Designing a minibinder against a UspA domain-containing protein

This site on a UspA domain-containing protein from Eubacteriales poses a mixed chemical problem. A binder must satisfy the backbone hydrogen-bonding groups of an exposed strand, cover the hydrophobic side chains beside it, and accommodate nearby charges of both signs. All structures and effects described here come from computation, with no experimental measurement.

Target sequence: MSKNNKAPCVMVCVTPQQSCRRLIEAGARIAKEENLPLAVISVFKEKNGFNANEGGALENLFECAKKVDANMNIYFNDSPALVVAVSAKKNNASTLVTGFPAEGSSGFIARIHEILPELPITMVDNESSEYKIIPVDKQELDKAKNLNTSSVH

Starting binder sequence: MSKKVIELDEDKRYIRVFVNMSLEGFEEFLKRQVKYATEDYILLLIFPASTPEETFEKYYEIFKRIGNDFIILAKLKDDDDDDNYEVFKLN

A model of the two together, with the target as the first chain:
């Protein structure tokens, strides 16, 4: 997992409960600005399975991905932050675009940031306002850890 | 059960659905998907490596009846590697 030969991409995470058009459009704009391809990921809950596709949520995601010429990966898993983080690493994501609020207020975005502190994250709300999570430089993080070893609060 | 190695065409786009659910609802799901899959936007339905062979065969029989040339059924060889799978085409 330490070597990744894949070209970088902008990754958009959408959920079935959120409007995918707004998030995918934001991701496409960012990808264009960075001159990178766009990838879309969505994680559905396991208990909903194929019967959870009420109102054609998957088909709507497919249509949105087609409009921006993106590849799409769909997972059914009850650990969405872990799935997204693993996928972002495997696909060499240079940034992650996602919506809010995270369902259940469990800190979905905070969990991803803990797993991948160097990954920039842009959050987009229902009014298309963007909020950025500042990535942590791995070298600077290692320096801070060494300096703080002897001066724990 | 006949297997064929398929190289993915870079000029096509893929929607990869990593399936982890019961057989219930698969037929209706597949019926909807045949309307969306095209030669330029192919649907890959990827089952876990841990899927029992008997269970996978039931999915495959439904796929043989309902699927089309733009839907590909696949099974992971290794659940830790999303890019390592065997593909099963319609006839």
């Amino acid at each position: 997992m330490s070597k990744n030969n894949k070209a970088p991409c902008v990754m958009v995470c959408v959920t079935p409960q959120q409007s995918c058009r707004r998030l995918i459009e934001a991701g496409a704009r960012i990808a264009k600005e960075e001159n990178l391809p766009l990838a879309v990921i969505s994680v559905f809950k396991e208990k909903n399975g194929f019967n959870a596709n009420e109102g054609g949520a998957l088909e709507n995601l497919f249509e949105c991905a087609k409009k921006v010429d993106a590849n799409m990966n769909i997972y059914f898993n009850d650990s969405p932050a872990l799935v997204v983080a693993v996928s972002a690493k495997k696909n060499n994501a240079s940034t992650l675009v996602t919506g809010f609020p995270a369902e259940g207020s469990s800190g979905f975005i905070a969990r991803i940031h803990e797993i991948l502190p160097e990954l920039p994250i842009t959050m987009v709300d229902n009014e298309s306002s963007e909020y950025k999570i500042i990535p942590v430089d791995k070298q600077e993080l290692d320096k801070a850890k060494n300096l703080n070893t002897s001066s724990v609060h | 059960m006949s297997k064929k190695v398929i190289e993915l065409d870079e000029d096509k786009r893929y929607i990869r659905v990593f399936v982890n659910m019961s057989l219930e609802g698969f037929e209706e799901f597949l019926k909807r998907q045949v309307k969306y899959a095209t030669e330029d936007y192919i649907l890959l339905l990827i089952f876990p490596a841990s899927t029992p062979e008997e269970t996978f065969e039931k999915y495959y029989e439904i796929f043989k009846r309902i699927g089309n040339d733009f839907i590909i059924l696949a099974k992971l060889k290794d659940d830790d590697d999303d890019d390592n799978y065997e593909v099963f085409k319609l006839n």

The 91-residue starting design, the initial lead, pairs its first strand with target residues Asn71 to Ile74 and lays its first helix against the target helix bearing Leu58, Glu59 and Phe62. Every edit below is to the binder.

The first candidate has glutamate in place of Arg13 and phenylalanine in place of Arg16, and is predicted to bind far more weakly. In the current lead, these first-strand arginines form a salt bridge with target Asp69 and a hydrogen bond with target Asn73, respectively. No reliable pose emerges for the variant, though a glutamate facing Asp69 would plausibly be repelled.

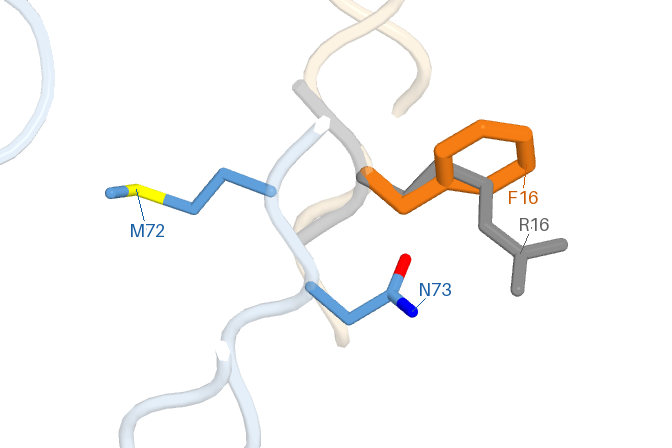
Phenylalanine in place of Arg16, overlaid on the earlier pose near target Met72 and Asn73, with the old side chain gray, the new one orange and target residues blue. Dashes in these pictures mark polar contacts in a single prediction; the discussion ignores those that don't recur across predictions.

Glutamate in place of Thr55 and threonine in place of Ile66 are together predicted to be neutral. Both sit in the second helix, without lasting target contact before or after.

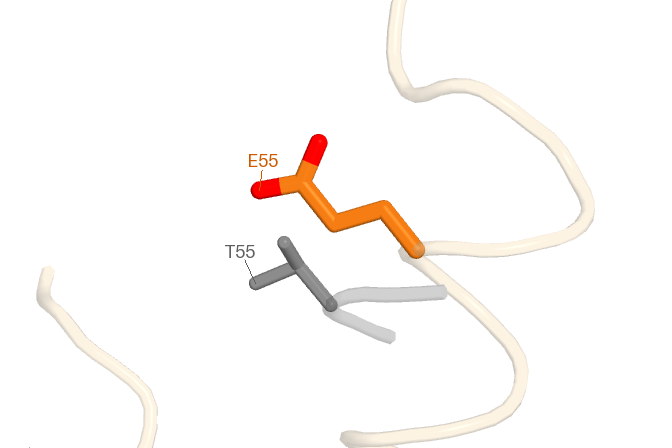
Glutamate in place of Thr55, with no target residue near enough to draw.

With glutamate in place of Gly25 and leucine in place of Tyr41, predicted binding is essentially unchanged. Glu25, in the first helix, only grazes the target. On the second strand, Leu41 gives up the tyrosine's hydrogen bonds to the target backbone but adds packing against target Phe62, perhaps an even trade.

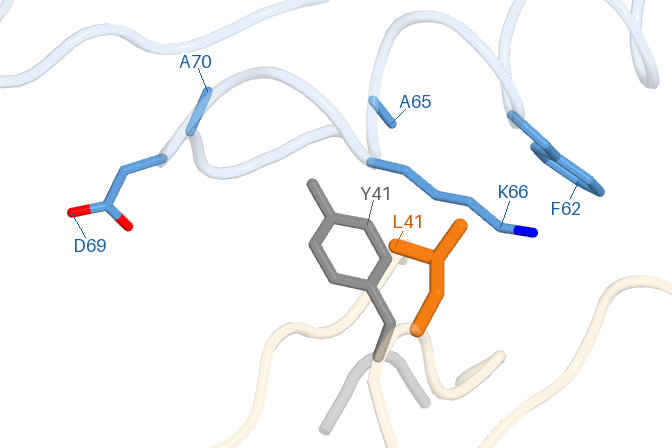
Leucine in place of Tyr41, near target Phe62, Ala65, Lys66, Asp69 and Ala70.

Tyrosine in place of Gln33, with phenylalanine in place of Leu45, is predicted to strengthen binding. From the first helix, the glutamine only brushed target Glu59 and Phe62, whereas the tyrosine rests against both and against Leu58. Covering this largely hydrophobic patch is a likely benefit. Position 45, on the second strand, makes no persistent contact either way, although an indirect contribution remains possible. Both edits are carried forward.

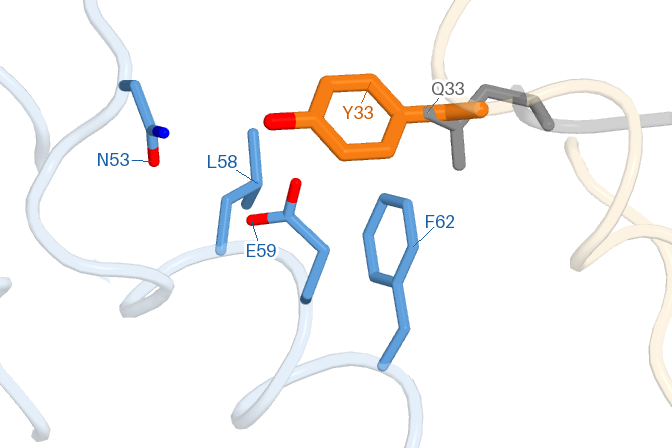
Tyrosine in place of Gln33, near target Leu58, Glu59 and Phe62.

A candidate with lysine in place of Arg32 and leucine in place of Asp79 is predicted to bind much more weakly. In the first helix, Arg32 bridges to target Glu59 and hydrogen-bonds to the backbone of target Ala52, while the loop backbone at Asp79 bonds to target Lys90. Lysine keeps the charge but may not serve both of arginine's partners. Without a dependable pose, the cause stays uncertain.

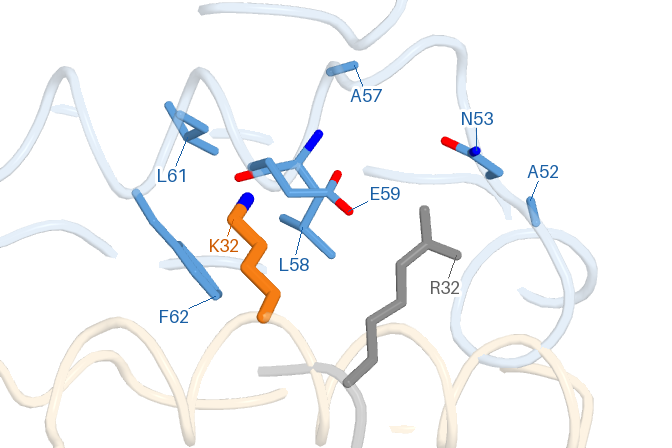
Lysine in place of Arg32, overlaid on the earlier pose near target Ala52, Leu58 and Glu59.

Lysine in place of Asp40 and phenylalanine in place of Leu43 are predicted to boost binding. Neither original residue held a steady contact. Now Lys40, in a loop, forms a salt bridge with target Asp69, and Phe43 reaches target Phe62 from the second strand. Complementary charge and aromatic packing could each help. This candidate becomes the current lead.

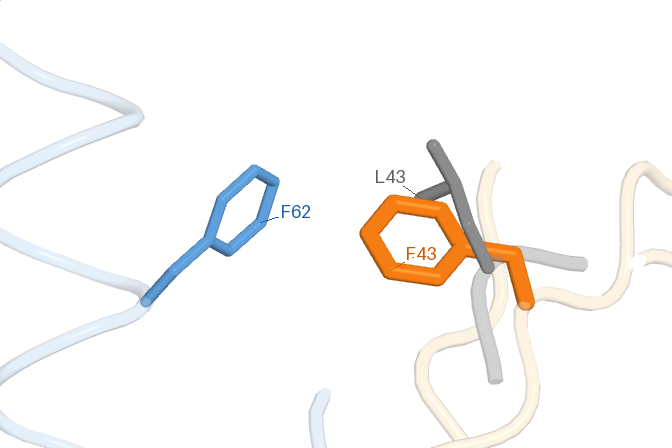
Phenylalanine in place of Leu43, beside target Phe62.

Leucine in place of Phe43, alongside lysine in place of Leu76, is predicted to leave binding about the same. The contact with target Phe62 disappears, and Lys76 on the third strand brings a like charge near target Lys90. This tolerance hints that Lys40 matters more than Phe43, though neither is tested alone.

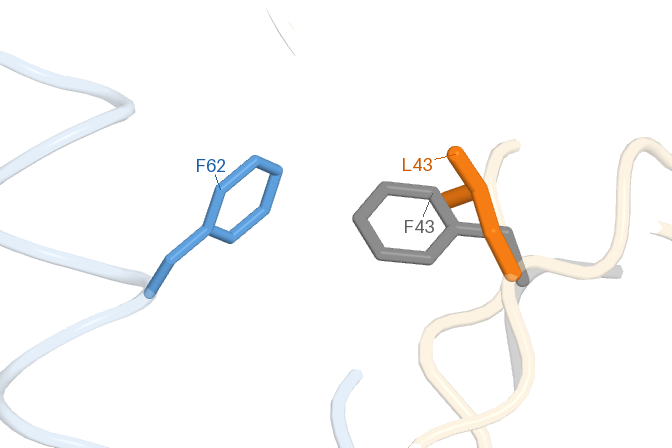
Leucine in place of Phe43, beside target Phe62.

Leucine in place of Phe18 and arginine in place of Lys40 are predicted to diminish binding. Arg40 preserves the salt bridge with target Asp69. On the first strand, Leu18 retains the backbone pairing and the contact with target Tyr75 but no longer lies against Asn73, so the smaller side chain is the likelier cause.

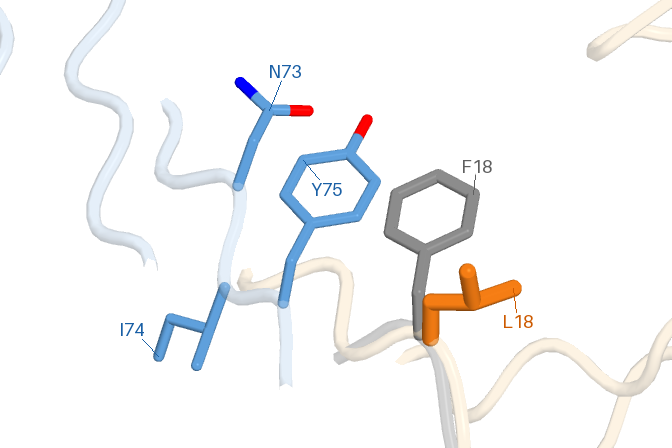
Leucine in place of Phe18, near target Asn73, Ile74 and Tyr75.

The predicted effect of aspartate in place of Ser22 and proline in place of the binder's own Asp69 is neutral. Both are loop positions. The serine's faint contact with target Asn48 is lost, and position 69 has no stable contact in either form.

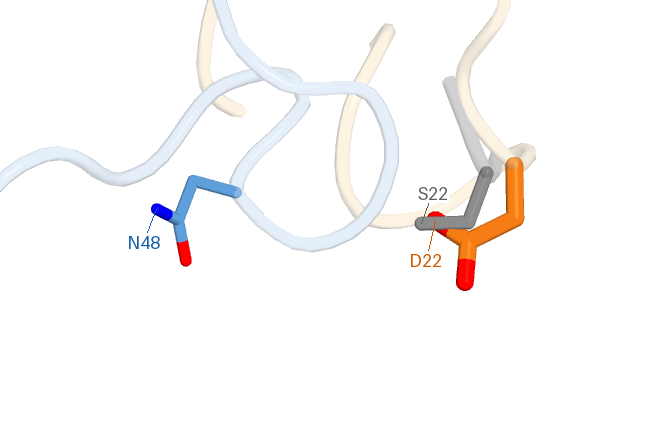
Aspartate in place of Ser22, near target Asn48.

Histidine in place of Arg13, combined with tyrosine in place of Phe43, is predicted to be strongly deleterious. His13 still hydrogen-bonds to the backbone of target Asp69, but this shorter, mostly uncharged residue loses the salt bridge and the packing against Ala70. Tyr43 meets target Phe62 as before, so suspicion falls mainly on position 13, although the added hydroxyl could also cost something.

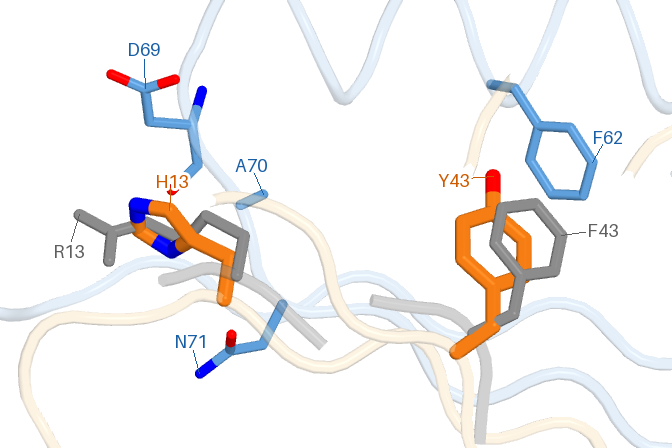
Histidine in place of Arg13 and tyrosine in place of Phe43, near target Phe62, Asp69, Ala70 and Asn71.

Valine in place of Arg32 and leucine in place of Tyr36 are predicted to weaken binding greatly. Valine hardly reaches the target and forfeits the polar links to Glu59 and Ala52. One helical turn along, Leu36 still lies against target Glu59 and Phe62, but its backbone bond to Lys66 is gone. That bond also vanishes in a neutral candidate, which points more toward the missing arginine.

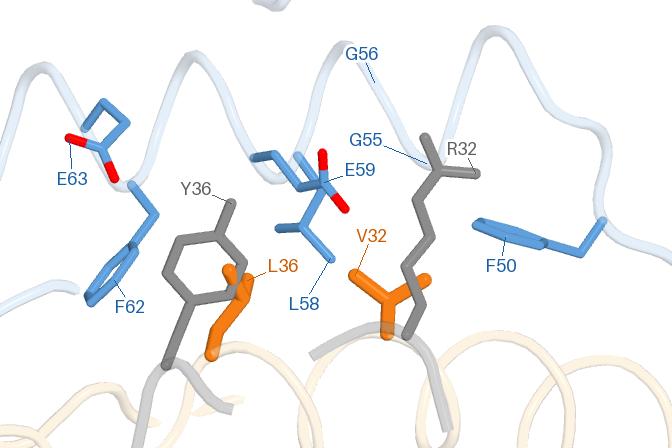
Valine in place of Arg32 and leucine in place of Tyr36, near target Phe50, Leu58, Glu59 and Phe62.

With glutamate in place of Lys12 and histidine in place of Arg16, the design is predicted to bind more weakly. Loop position 12 only skims target Asn71 either way. His16 keeps the strand pairing and removes a like charge near target Lys6, so the local contacts do not explain the decline. Elsewhere, binder Phe18, Glu28 and Arg32 lose contacts.

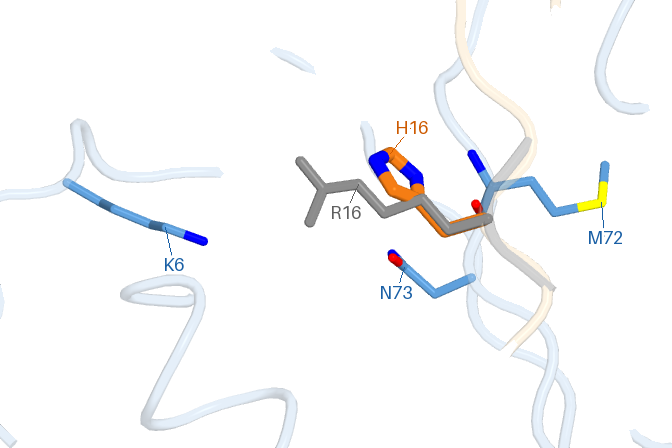
Histidine in place of Arg16, near target Lys6, Met72 and Asn73.

Phenylalanine in place of Tyr33 and arginine in place of Lys40 are predicted to be neutral. Phe33 covers the same target residues as the current lead's tyrosine, Phe50, Gly55, Leu58, Glu59 and Phe62, so the lost hydrogen bond to the Gly55 backbone seems dispensable. Arg40 again pairs with target Asp69, which supports attributing the earlier decline to Leu18.

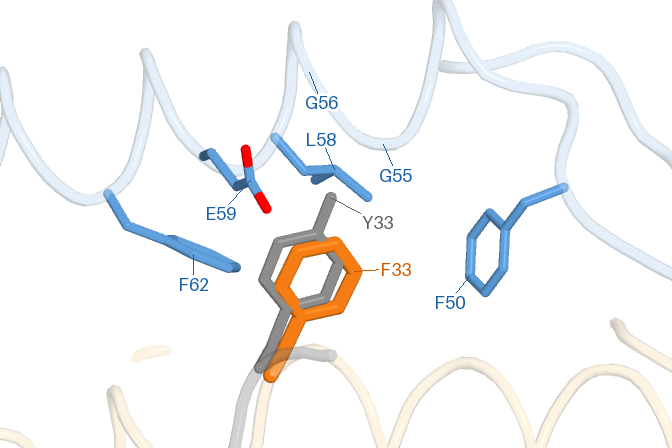
Phenylalanine in place of Tyr33, near target Phe50, Gly55, Leu58, Glu59 and Phe62.

Serine in place of Asn20, together with phenylalanine in place of Arg32, is predicted to weaken binding. The loop asparagine lay against target Glu46 and bonded to the backbone of Phe76, both of which serine scarcely reaches. Phe32 packs broadly, including against target Phe50 and Leu58, but cannot reproduce arginine's salt bridge or hydrogen bond. Either loss could contribute.

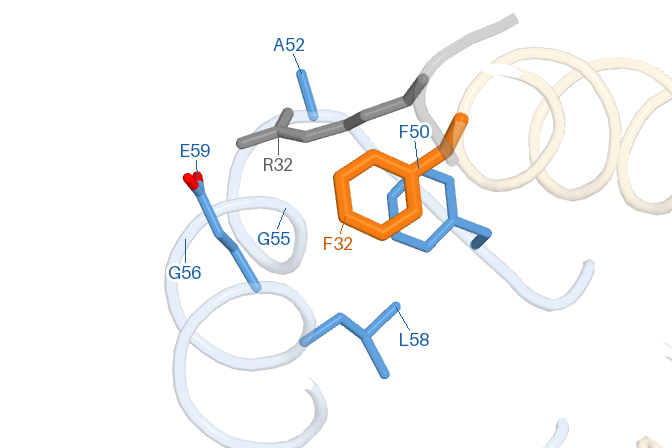
Phenylalanine in place of Arg32, near target Phe50, Ala52, Leu58 and Glu59.

Lysine in place of Arg13 and leucine in place of Tyr33 are predicted to be deleterious. Lys13 stays against target Asp69 and Ala70, yet despite its charge it forms neither the salt bridge nor the hydrogen bond. Leu33 reaches only target Phe62. Both arginine's geometry and the ring's breadth may matter.

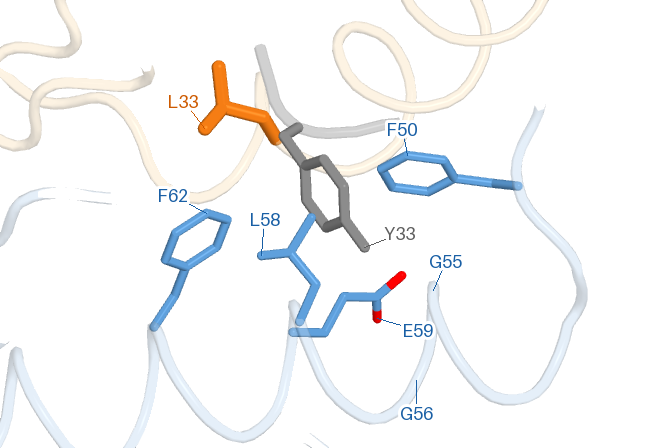
Leucine in place of Tyr33, near target Phe50, Leu58, Glu59 and Phe62.

Valine in place of Tyr14, with leucine in place of Lys40, is predicted to diminish binding sharply. In the current lead, Tyr14 bonds through its backbone to target Asn71 and Met72, and Lys40 pairs with target Asp69. Leucine cannot make that salt bridge, but the variant has no trustworthy pose and the edits' effects cannot be separated.

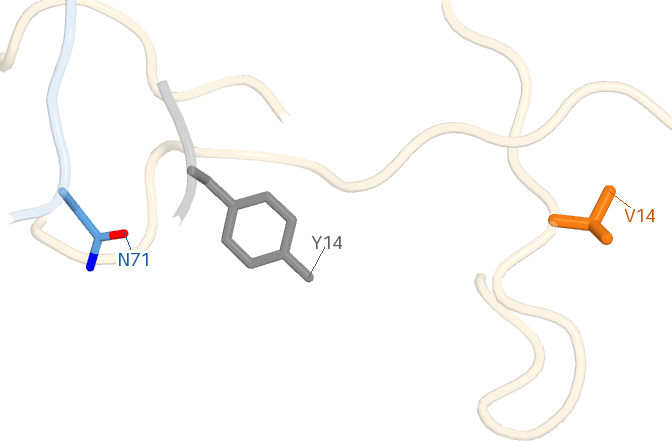
Valine in place of Tyr14, overlaid on the earlier pose near target Asn71.

The best design overall carries Tyr33, Lys40, Phe43 and Phe45. It has a confidently modelled interface and is predicted to bind far more tightly than the starting design.

Final binder sequence: MSKKVIELDEDKRYIRVFVNMSLEGFEEFLKRYVKYATEKYIFLFIFPASTPEETFEKYYEIFKRIGNDFIILAKLKDDDDDDNYEVFKLN

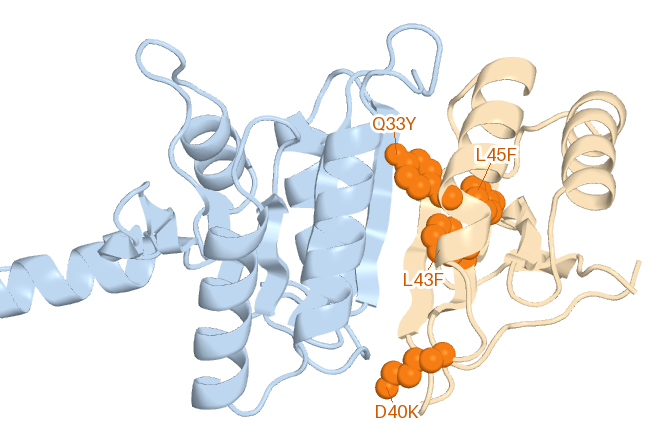
The whole final complex, with the target pale blue, the binder pale orange and side chains that differ from the start as orange spheres.

Because the edits come in pairs, preferences at single positions are inferences. The predictions favor a binder that pairs its backbone at positions 14, 16 and 18 with the target strand, keeping Tyr14 and Arg16 and laying an aromatic ring at 18 over target Asn73 and Tyr75. They favor tyrosine or phenylalanine at 33 to cover target Phe50, Leu58 and Phe62, while the ring at 43 appears optional.

The target's acidic residues appear to want positive partners: arginine at binder position 13 and lysine or arginine at 40 for Asp69, and arginine at 32 for Glu59 and the Ala52 backbone. The predictions argue against replacing Arg13 or Arg32, even with lysine, against shrinking the rings at 18 and 33 to leucine, and against giving up the positive charge at 40.